# Designing a nanobody against an Escherichia coli protein

Target, a protein from Escherichia coli: MTRFQDYAGWILIKRWDFLHFGLTGTSAFDPAKNDPLSRAVLGEHSLEDGIDGFLGLTWNQELTATIDRLESLDRSELRKQFSIKRLNEMEIYPGVTFSEELEGQLFASIMFDMEKLISAYRRMLRQGNHALTVIVG

Starting nanobody, numbered sequentially along its chain: QVKLEESGGGLVQAGRSLRLSCAASEHLFRYYNMGWFRQAPGKERESVAVIRGFGGRTSYADSVKGRFTISRDNAKKTLYLQMNSLKPEDTAVYYCAAGRFFSREYSSWGQGTQVTVSS

Modelled complex:
Amino acid sequence: MTRFQDYAGWILIKRWDFLHFGLTGTSAFDPAKNDPLSRAVLGEHSLEDGIDGFLGLTWNQELTATIDRLESLDRSELRKQFSIKRLNEMEIYPGVTFSEELEGQLFASIMFDMEKLISAYRRMLRQGNHALTVIVG
Amino acid sequence: QVKLEESGGGLVQAGRSLRLSCAASEHLFRYYNMGWFRQAPGKERESVAVIRGFGGRTSYADSVKGRFTISRDNAKKTLYLQMNSLKPEDTAVYYCAAGRFFSREYSSWGQGTQVTVSS
Repeated sequence: MTRFQDYAGWILIKRWDFLHFGLTGTSAFDPAKNDPLSRAVLGEHSLEDGIDGFLGLTWNQELTATIDRLESLDRSELRKQFSIKRLNEMEIYPGVTFSEELEGQLFASIMFDMEKLISAYRRMLRQGNHALTVIVG
Repeated sequence: QVKLEESGGGLVQAGRSLRLSCAASEHLFRYYNMGWFRQAPGKERESVAVIRGFGGRTSYADSVKGRFTISRDNAKKTLYLQMNSLKPEDTAVYYCAAGRFFSREYSSWGQGTQVTVSS
């Protein structure tokens, strides 16, 4: 008995908007048009309409390109661009305000979340699975 | 609860246009799905147009596709409905509604604004 769910692995990103901001400089609620890094976090294709939360799909054959985009990022440049002041101003979900003293710690946490996402995508690639990204509140 | 206040309703001749606005009190407006609903006398309330907070997708009732446009301005915390080529059948009280992006339910509703389209 074969169903789509039998060919897909699930990814839940708890701090998805912080990750999105760390990579793109924008909130997932206001992403740059057609930004490939936004799609790397949220999924290459949106599946949801009228459901609670959000589902994104990355086909197995797209995973190598998605992983390459994430791995090609220059972390030193991302760190230079990262600003808690800007994060607070942009109301990154769930809208909490951070002390600017925590900038290095928050950035490190975002980089850890990026590594976890890459690992999850590599697991899907090895298993021949598509990736379903779930975003909930 | 988000406080919602509609404006822009009125009496208009068929074929003309109106633009409805809905001002929201919510500081975190961008996290909300928003919609316009209408209720004609003796009928049940129906969805007219919705716009999601996440992803910005819109959808429309078949009866208004091509004539009505929903939009939002997150900086001004305002929802809009541009209603072109109005027909007498569009006569109703129009309501603004808001719900959290992770819910399909609308938990906050405005008081409504009357739109009357005459022949």

All structures and changes in binding here are predictions, not measurements.

## Mutant 1

Q: Which way does predicted binding move with Y31->F (CDR1), R57->S (CDR2) and R104->K (CDR3)?

A: Downward, and no reliable pose emerges. Originally, Y31 hydrogen-bonds to the target backbone at E91, Y93 and G95, R57 to target S46, and R104 pairs with target D52. Several polar groups change together, so the cause is unresolved. The start remains the working design.

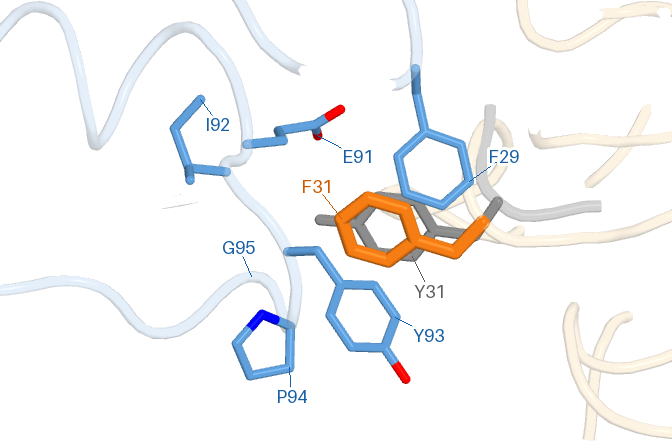
Y31->F near target F29, E91 and Y93, with the old side chain gray, the new one orange and target residues blue. Dashes in these pictures mark polar contacts in a single prediction; the description keeps to bonds found in a majority of the models.

## Mutant 2

Q: Say we introduce R52->G and R57->F in CDR2, with F102->M in CDR3. Predicted gain, loss or no real change?

A: Loss, again without a trustworthy pose. Both arginines originally meet target E48, R52 through a salt bridge, while F102 touches target G137. Removing both charges may matter, but the new contacts are unknown. The start stays.

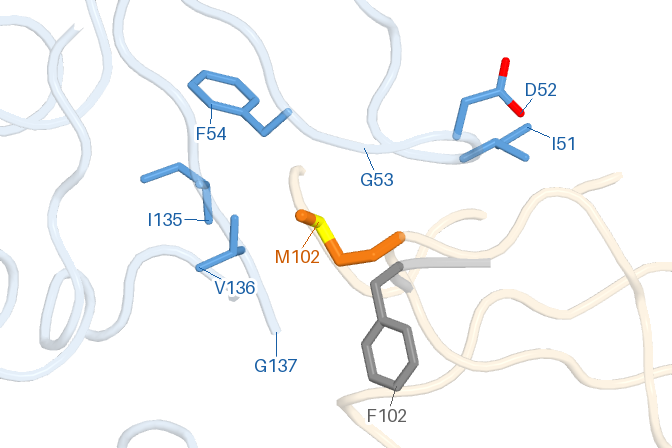
F102->M near target G53, I135 and G137.

## Mutant 3

Q: True or false: F54->I (CDR2), R57->W and R104->K together change predicted binding very little.

A: False; it improves greatly, and this becomes the working design. Binder I54 keeps the hydrophobic contacts with target W16, F29, L42, F54 and I135, losing only A28. W57 rests against target S46 instead of hydrogen-bonding to it. K104 keeps a backbone bond to target D52 but loses the salt bridge.

Some contacts with target E91 and Y93 disappear, while binder G55, N74 and F102 gain hydrogen bonds to the target backbone. The smaller isoleucine may let the loops settle closer, though no substitution is tested alone.

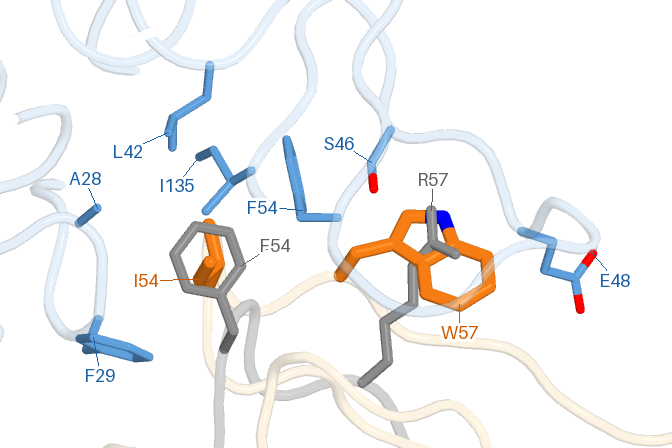
F54->I and R57->W near target F29, L42, S46 and I135.

## Mutant 4

Q: Are G53->P, G55->A and S59->D, all in CDR2, predicted to be deleterious?

A: Yes, so they are dropped. P53 gains packing against target F29, but A55 touches target F54 in place of glycine's backbone bond to target A28. D59 loses contact with target E48, plausibly through charge repulsion. Binder I54 also leaves target L42 and I135, suggesting a displaced loop.

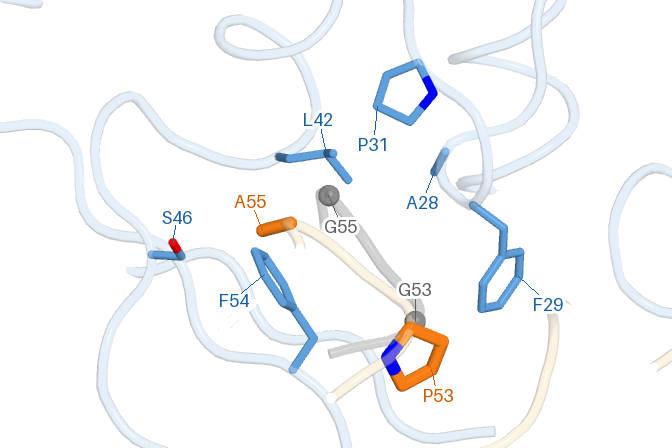
G55->A and G53->P near target A28, F29 and F54.

## Mutant 5

Q: Briefly, what is the expected effect of S59->T with F101->N (CDR3)?

A: Diminished binding, so the working design stands. Binder F101 lies against target W16, F29, Y93 and G137, whereas N101 reaches only F29. A small polar amide probably covers this aromatic patch poorly. T59 also has less contact with target E48.

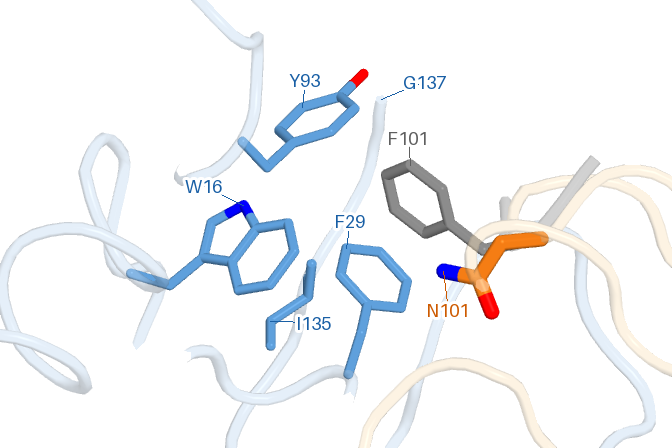
F101->N near target W16, F29 and Y93.

## Mutant 6

Q: Give a verdict on W57->Y with K104->L: tighter, looser or the same predicted binding?

A: About the same, and neither is kept. Y57 extends from target S46 to L42, H45 and F54, and hydrogen-bonds to the backbone of target G43. L104 keeps the backbone bond to target D52 and adds packing on target G50 and I51. The extra contacts bring no evident benefit, but a charge at 104 looks dispensable.

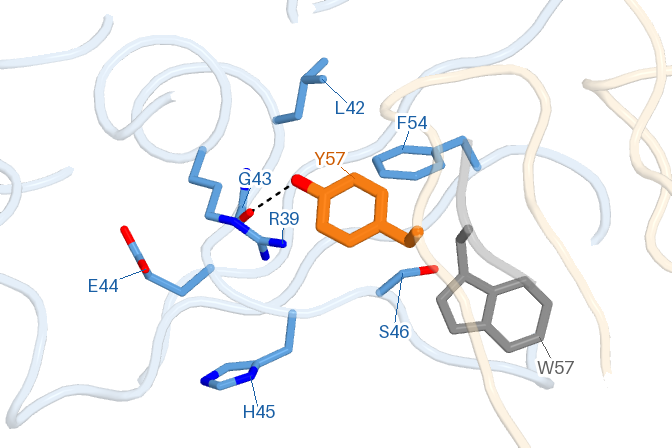
W57->Y near target L42, G43, H45 and S46.

## Mutant 7

Q: In which direction do L28->N (CDR1) and G53->A shift predicted binding?

A: Upward, and both join the working design. Binder residue 28 only grazes target E91 before and after. The new methyl of A53 turns a glancing contact with target F29 into packing, and binder R52 gains a hydrogen bond to target S46. Filling a small gap beside F29 is a plausible, unproven explanation.

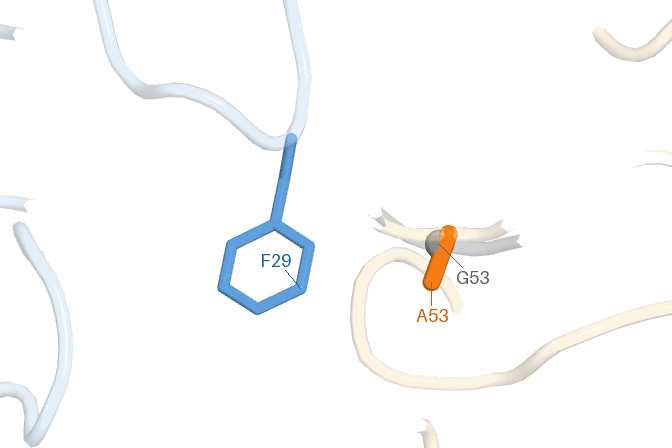
G53->A beside target F29.

## Mutant 8

Q: Suppose we make R30->A (CDR1), Y31->L and F102->Y. Is a gain, a loss or no real change predicted?

A: No real change, so the working design stays. A30 gives up the salt bridge to target D30 and most contact with target F29. L31 loses a hydrogen bond to target E91 but still lies against target F29 and Y93. Y102 keeps the backbone bond to target G53. The lost polar contacts appear expendable in this combination.

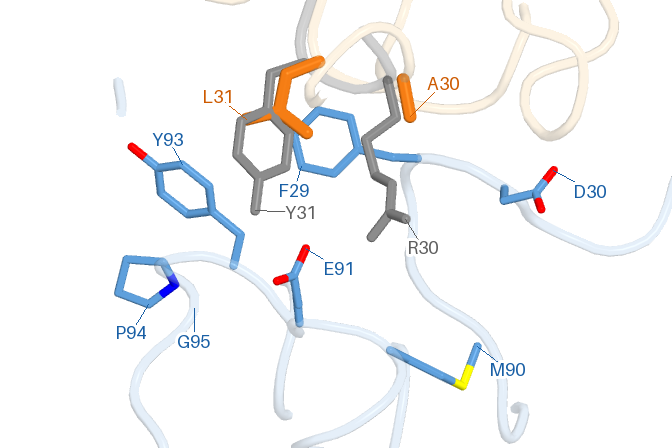
Y31->L and R30->A near target F29, D30 and Y93.

## Mutant 9

Q: True or false: N28->A with I54->T leaves predicted binding nearly unchanged.

A: False; it deteriorates sharply, and the pair is discarded. Binder residue 28 loses only a marginal contact. T54 touches target W16, A28 and F29 but no longer reaches target L42, F54 or I135. Threonine is shorter and more polar than isoleucine, so a poorly filled hydrophobic pocket is the likely cause.

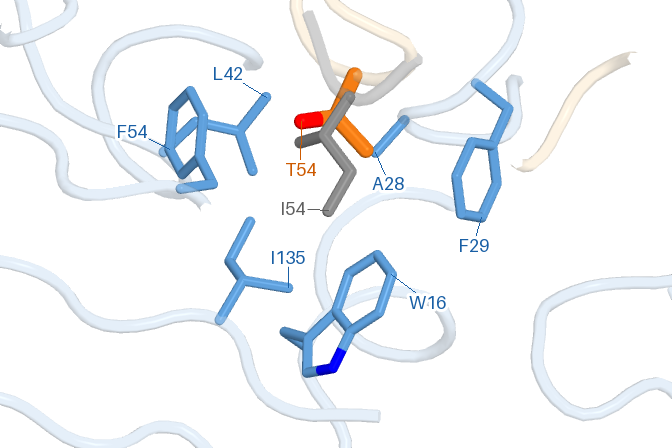
I54->T among target W16, F29, L42, F54 and I135.

## Mutant 10

Q: Is Y31->R with F102->L deleterious to predicted binding?

A: No, it is advantageous, and both are carried forward. R31 still lies against target F29 and Y93, though without tyrosine's hydrogen bond to target E91. L102 retains the backbone bond to target G53 and adds packing on target G53, I135 and V136. Leucine may fit this nonpolar spot better than a flat ring, although either substitution could contribute.

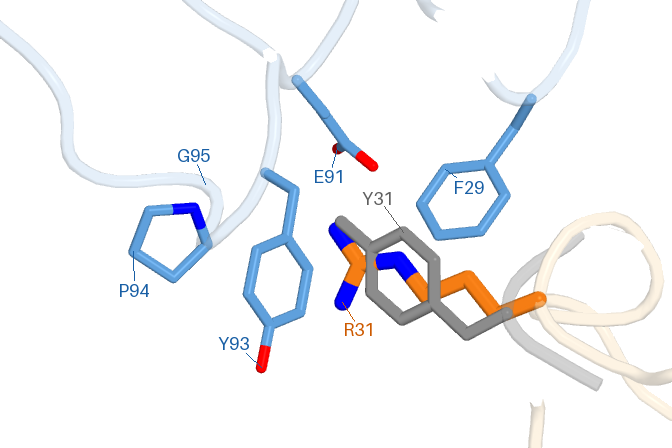
Y31->R near target F29, E91 and Y93.

## Mutant 11

Q: In short, what should we expect from A53->L with L102->E?

A: Much weaker predicted binding, so neither is kept. L53 touches target F29, as alanine does. E102 loses both the backbone bond and the packing of leucine, only brushing target D52 and Y93. A carboxylate probably suits this nonpolar spot beside an aspartate poorly. Binder R30 and N74 also lose contacts with target F29, perhaps displaced by the bulkier L53.

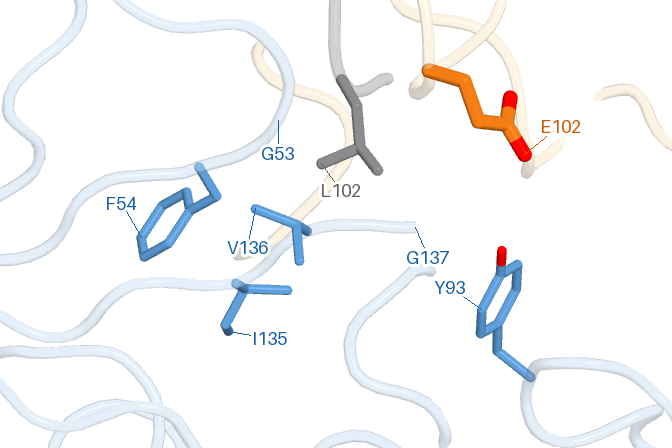
L102->E near target G53, I135 and V136.

## Mutant 12

Q: What is the predicted verdict on G56->D (CDR2) with F101->Y: tighter, looser or the same?

A: Looser, and the working design stands. D56 makes fuller contact with target P31. Y101 gains a hydrogen bond to target Y93 but loses target W16. That may be a poor trade, though replacing a flexible glycine could also cost something.

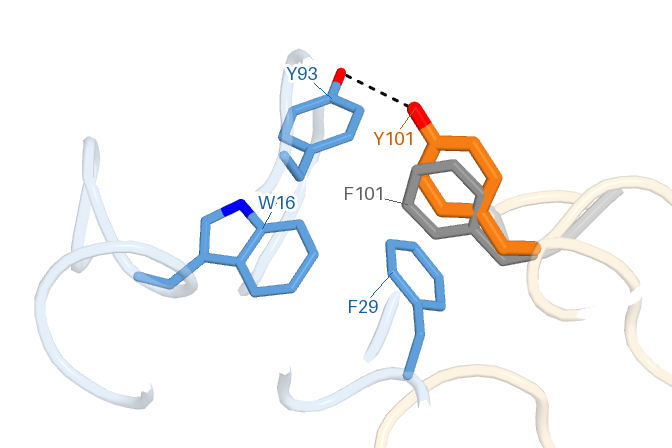
F101->Y near target W16, F29 and Y93.

## Mutant 13

Q: Which way does predicted binding go with R31->F and W57->L?

A: Steeply downward, so both are rejected. F31 keeps the contacts with target F29 and Y93. In the current working design W57 spans target L42, H45, S46 and F54, whereas L57 reaches only S46. Losing that broad ring is a likely cause, though binder R30 also loses its salt bridge to target D30.

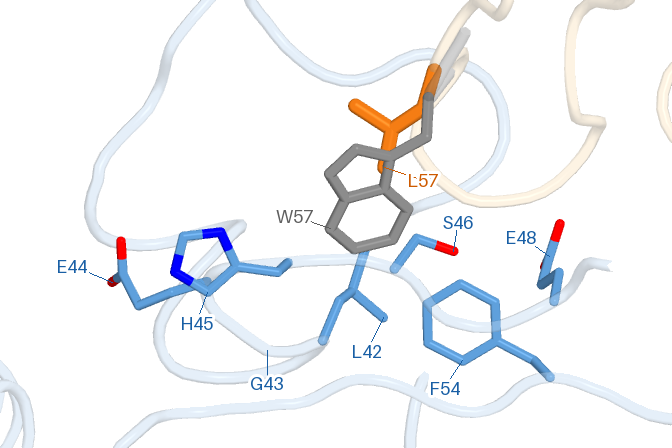
W57->L near target L42, H45, S46 and F54.

## Mutant 14

Q: Say we engineer in I54->K and S103->R (CDR3). Predicted gain, loss or no real change?

A: A large loss, with no dependable pose, so the working design stays. Binder S103 only skims target D52, while I54 sits in the hydrophobic pocket. Burying a lysine charge there is the likelier problem.

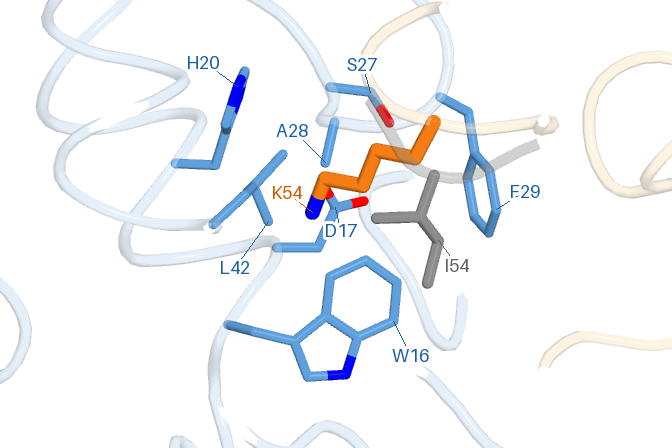
I54->K, laid onto the earlier design's pose, near target W16, F29 and L42.

## Mutant 15

Q: True or false: R30->K with S103->N changes predicted binding very little.

A: True, and the pair is not adopted. K30 stays against target F29 and swaps the salt bridge to target D30 for a hydrogen bond to the backbone of target M90. N103, like serine, hardly meets target D52. As in mutant 8, the salt bridge seems optional.

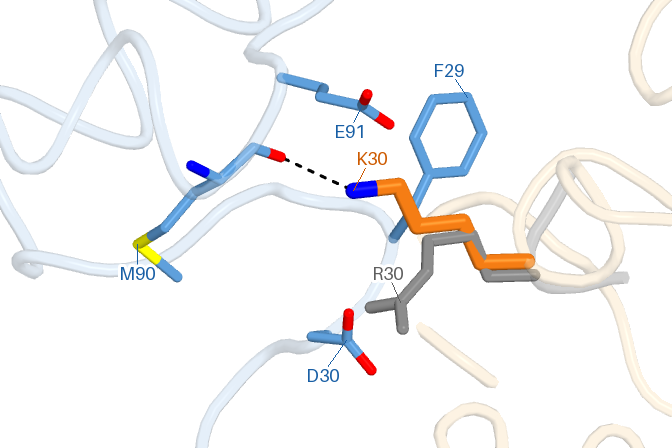
R30->K near target F29, D30 and M90.

## Mutant 16

Q: Are F101->P and L102->M predicted to harm binding?

A: Yes, and both are dropped. P101 keeps target F29 but loses target W16 and Y93. M102 preserves leucine's contacts and adds target W16 and G137, apparently without making up for the missing ring. Proline may also constrain CDR3, where K104 loses packing on target D52.

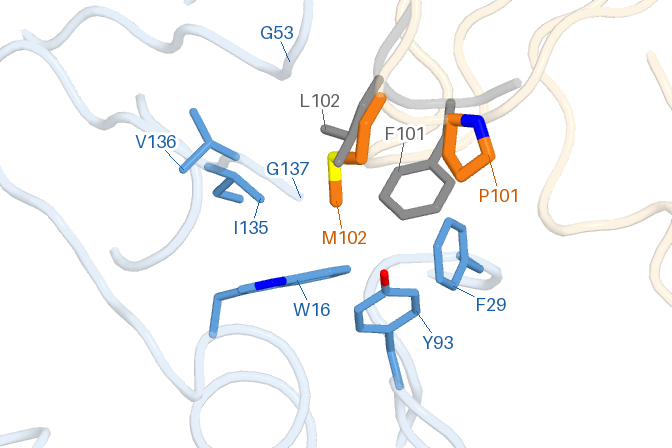
L102->M and F101->P near target W16, F29, Y93 and I135.

## Mutant 17

Q: In brief, what effect is expected from R52->N with S103->A?

A: Reduced binding, so the working design stands. Binder R52 hydrogen-bonds to the backbone of target G53, whereas the shorter N52 bonds to target S46. A103 remains marginal to target D52. Binder L102 loses target I135, and K104 loses target G50 and I51, suggesting that arginine helps seat CDR3.

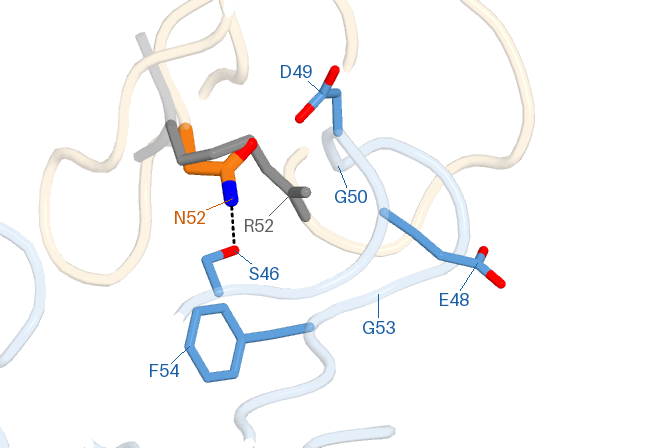
R52->N near target S46, E48 and G53.

## The final design

The best design is mutant 10: QVKLEESGGGLVQAGRSLRLSCAASEHNFRRYNMGWFRQAPGKERESVAVIRAIGGWTSYADSVKGRFTISRDNAKKTLYLQMNSLKPEDTAVYYCAAGRFLSKEYSSWGQGTQVTVSS

It carries L28->N, Y31->R, G53->A, F54->I, R57->W, F102->L and R104->K. It has a confidently modelled interface and is predicted to bind far better than the start.

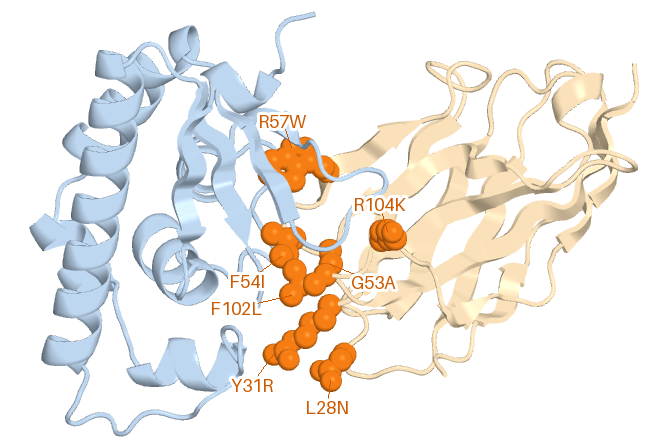
The final complex, with the target pale blue, the binder pale orange and side chains that differ from the start as orange spheres.

## What the predictions favor for this target

The predictions favor hydrophobic packing around target F29, though substitutions were always tested in groups. Binder position 54 suits isoleucine, which fills the pocket of target W16, F29, L42, F54 and I135. Position 57 suits tryptophan or tyrosine across target L42, H45 and S46. Phenylalanine at 101 covers target W16, F29 and Y93, and leucine at 102 meets target I135 and V136.

Around this core, the favored binder has arginine at 31 and 52, a small alanine at 53 and glycine at 55. Binder residues 55, 102 and 104 make backbone hydrogen bonds to target A28, G53 and D52, respectively. Binder positions 30 and 104 appear not to need a charge.

The predictions argue against polar or charged side chains at binder positions 54 and 101, an acid at 102, and losing the ring at 57 or 101. Added contacts elsewhere do not appear to make up for a disturbed core.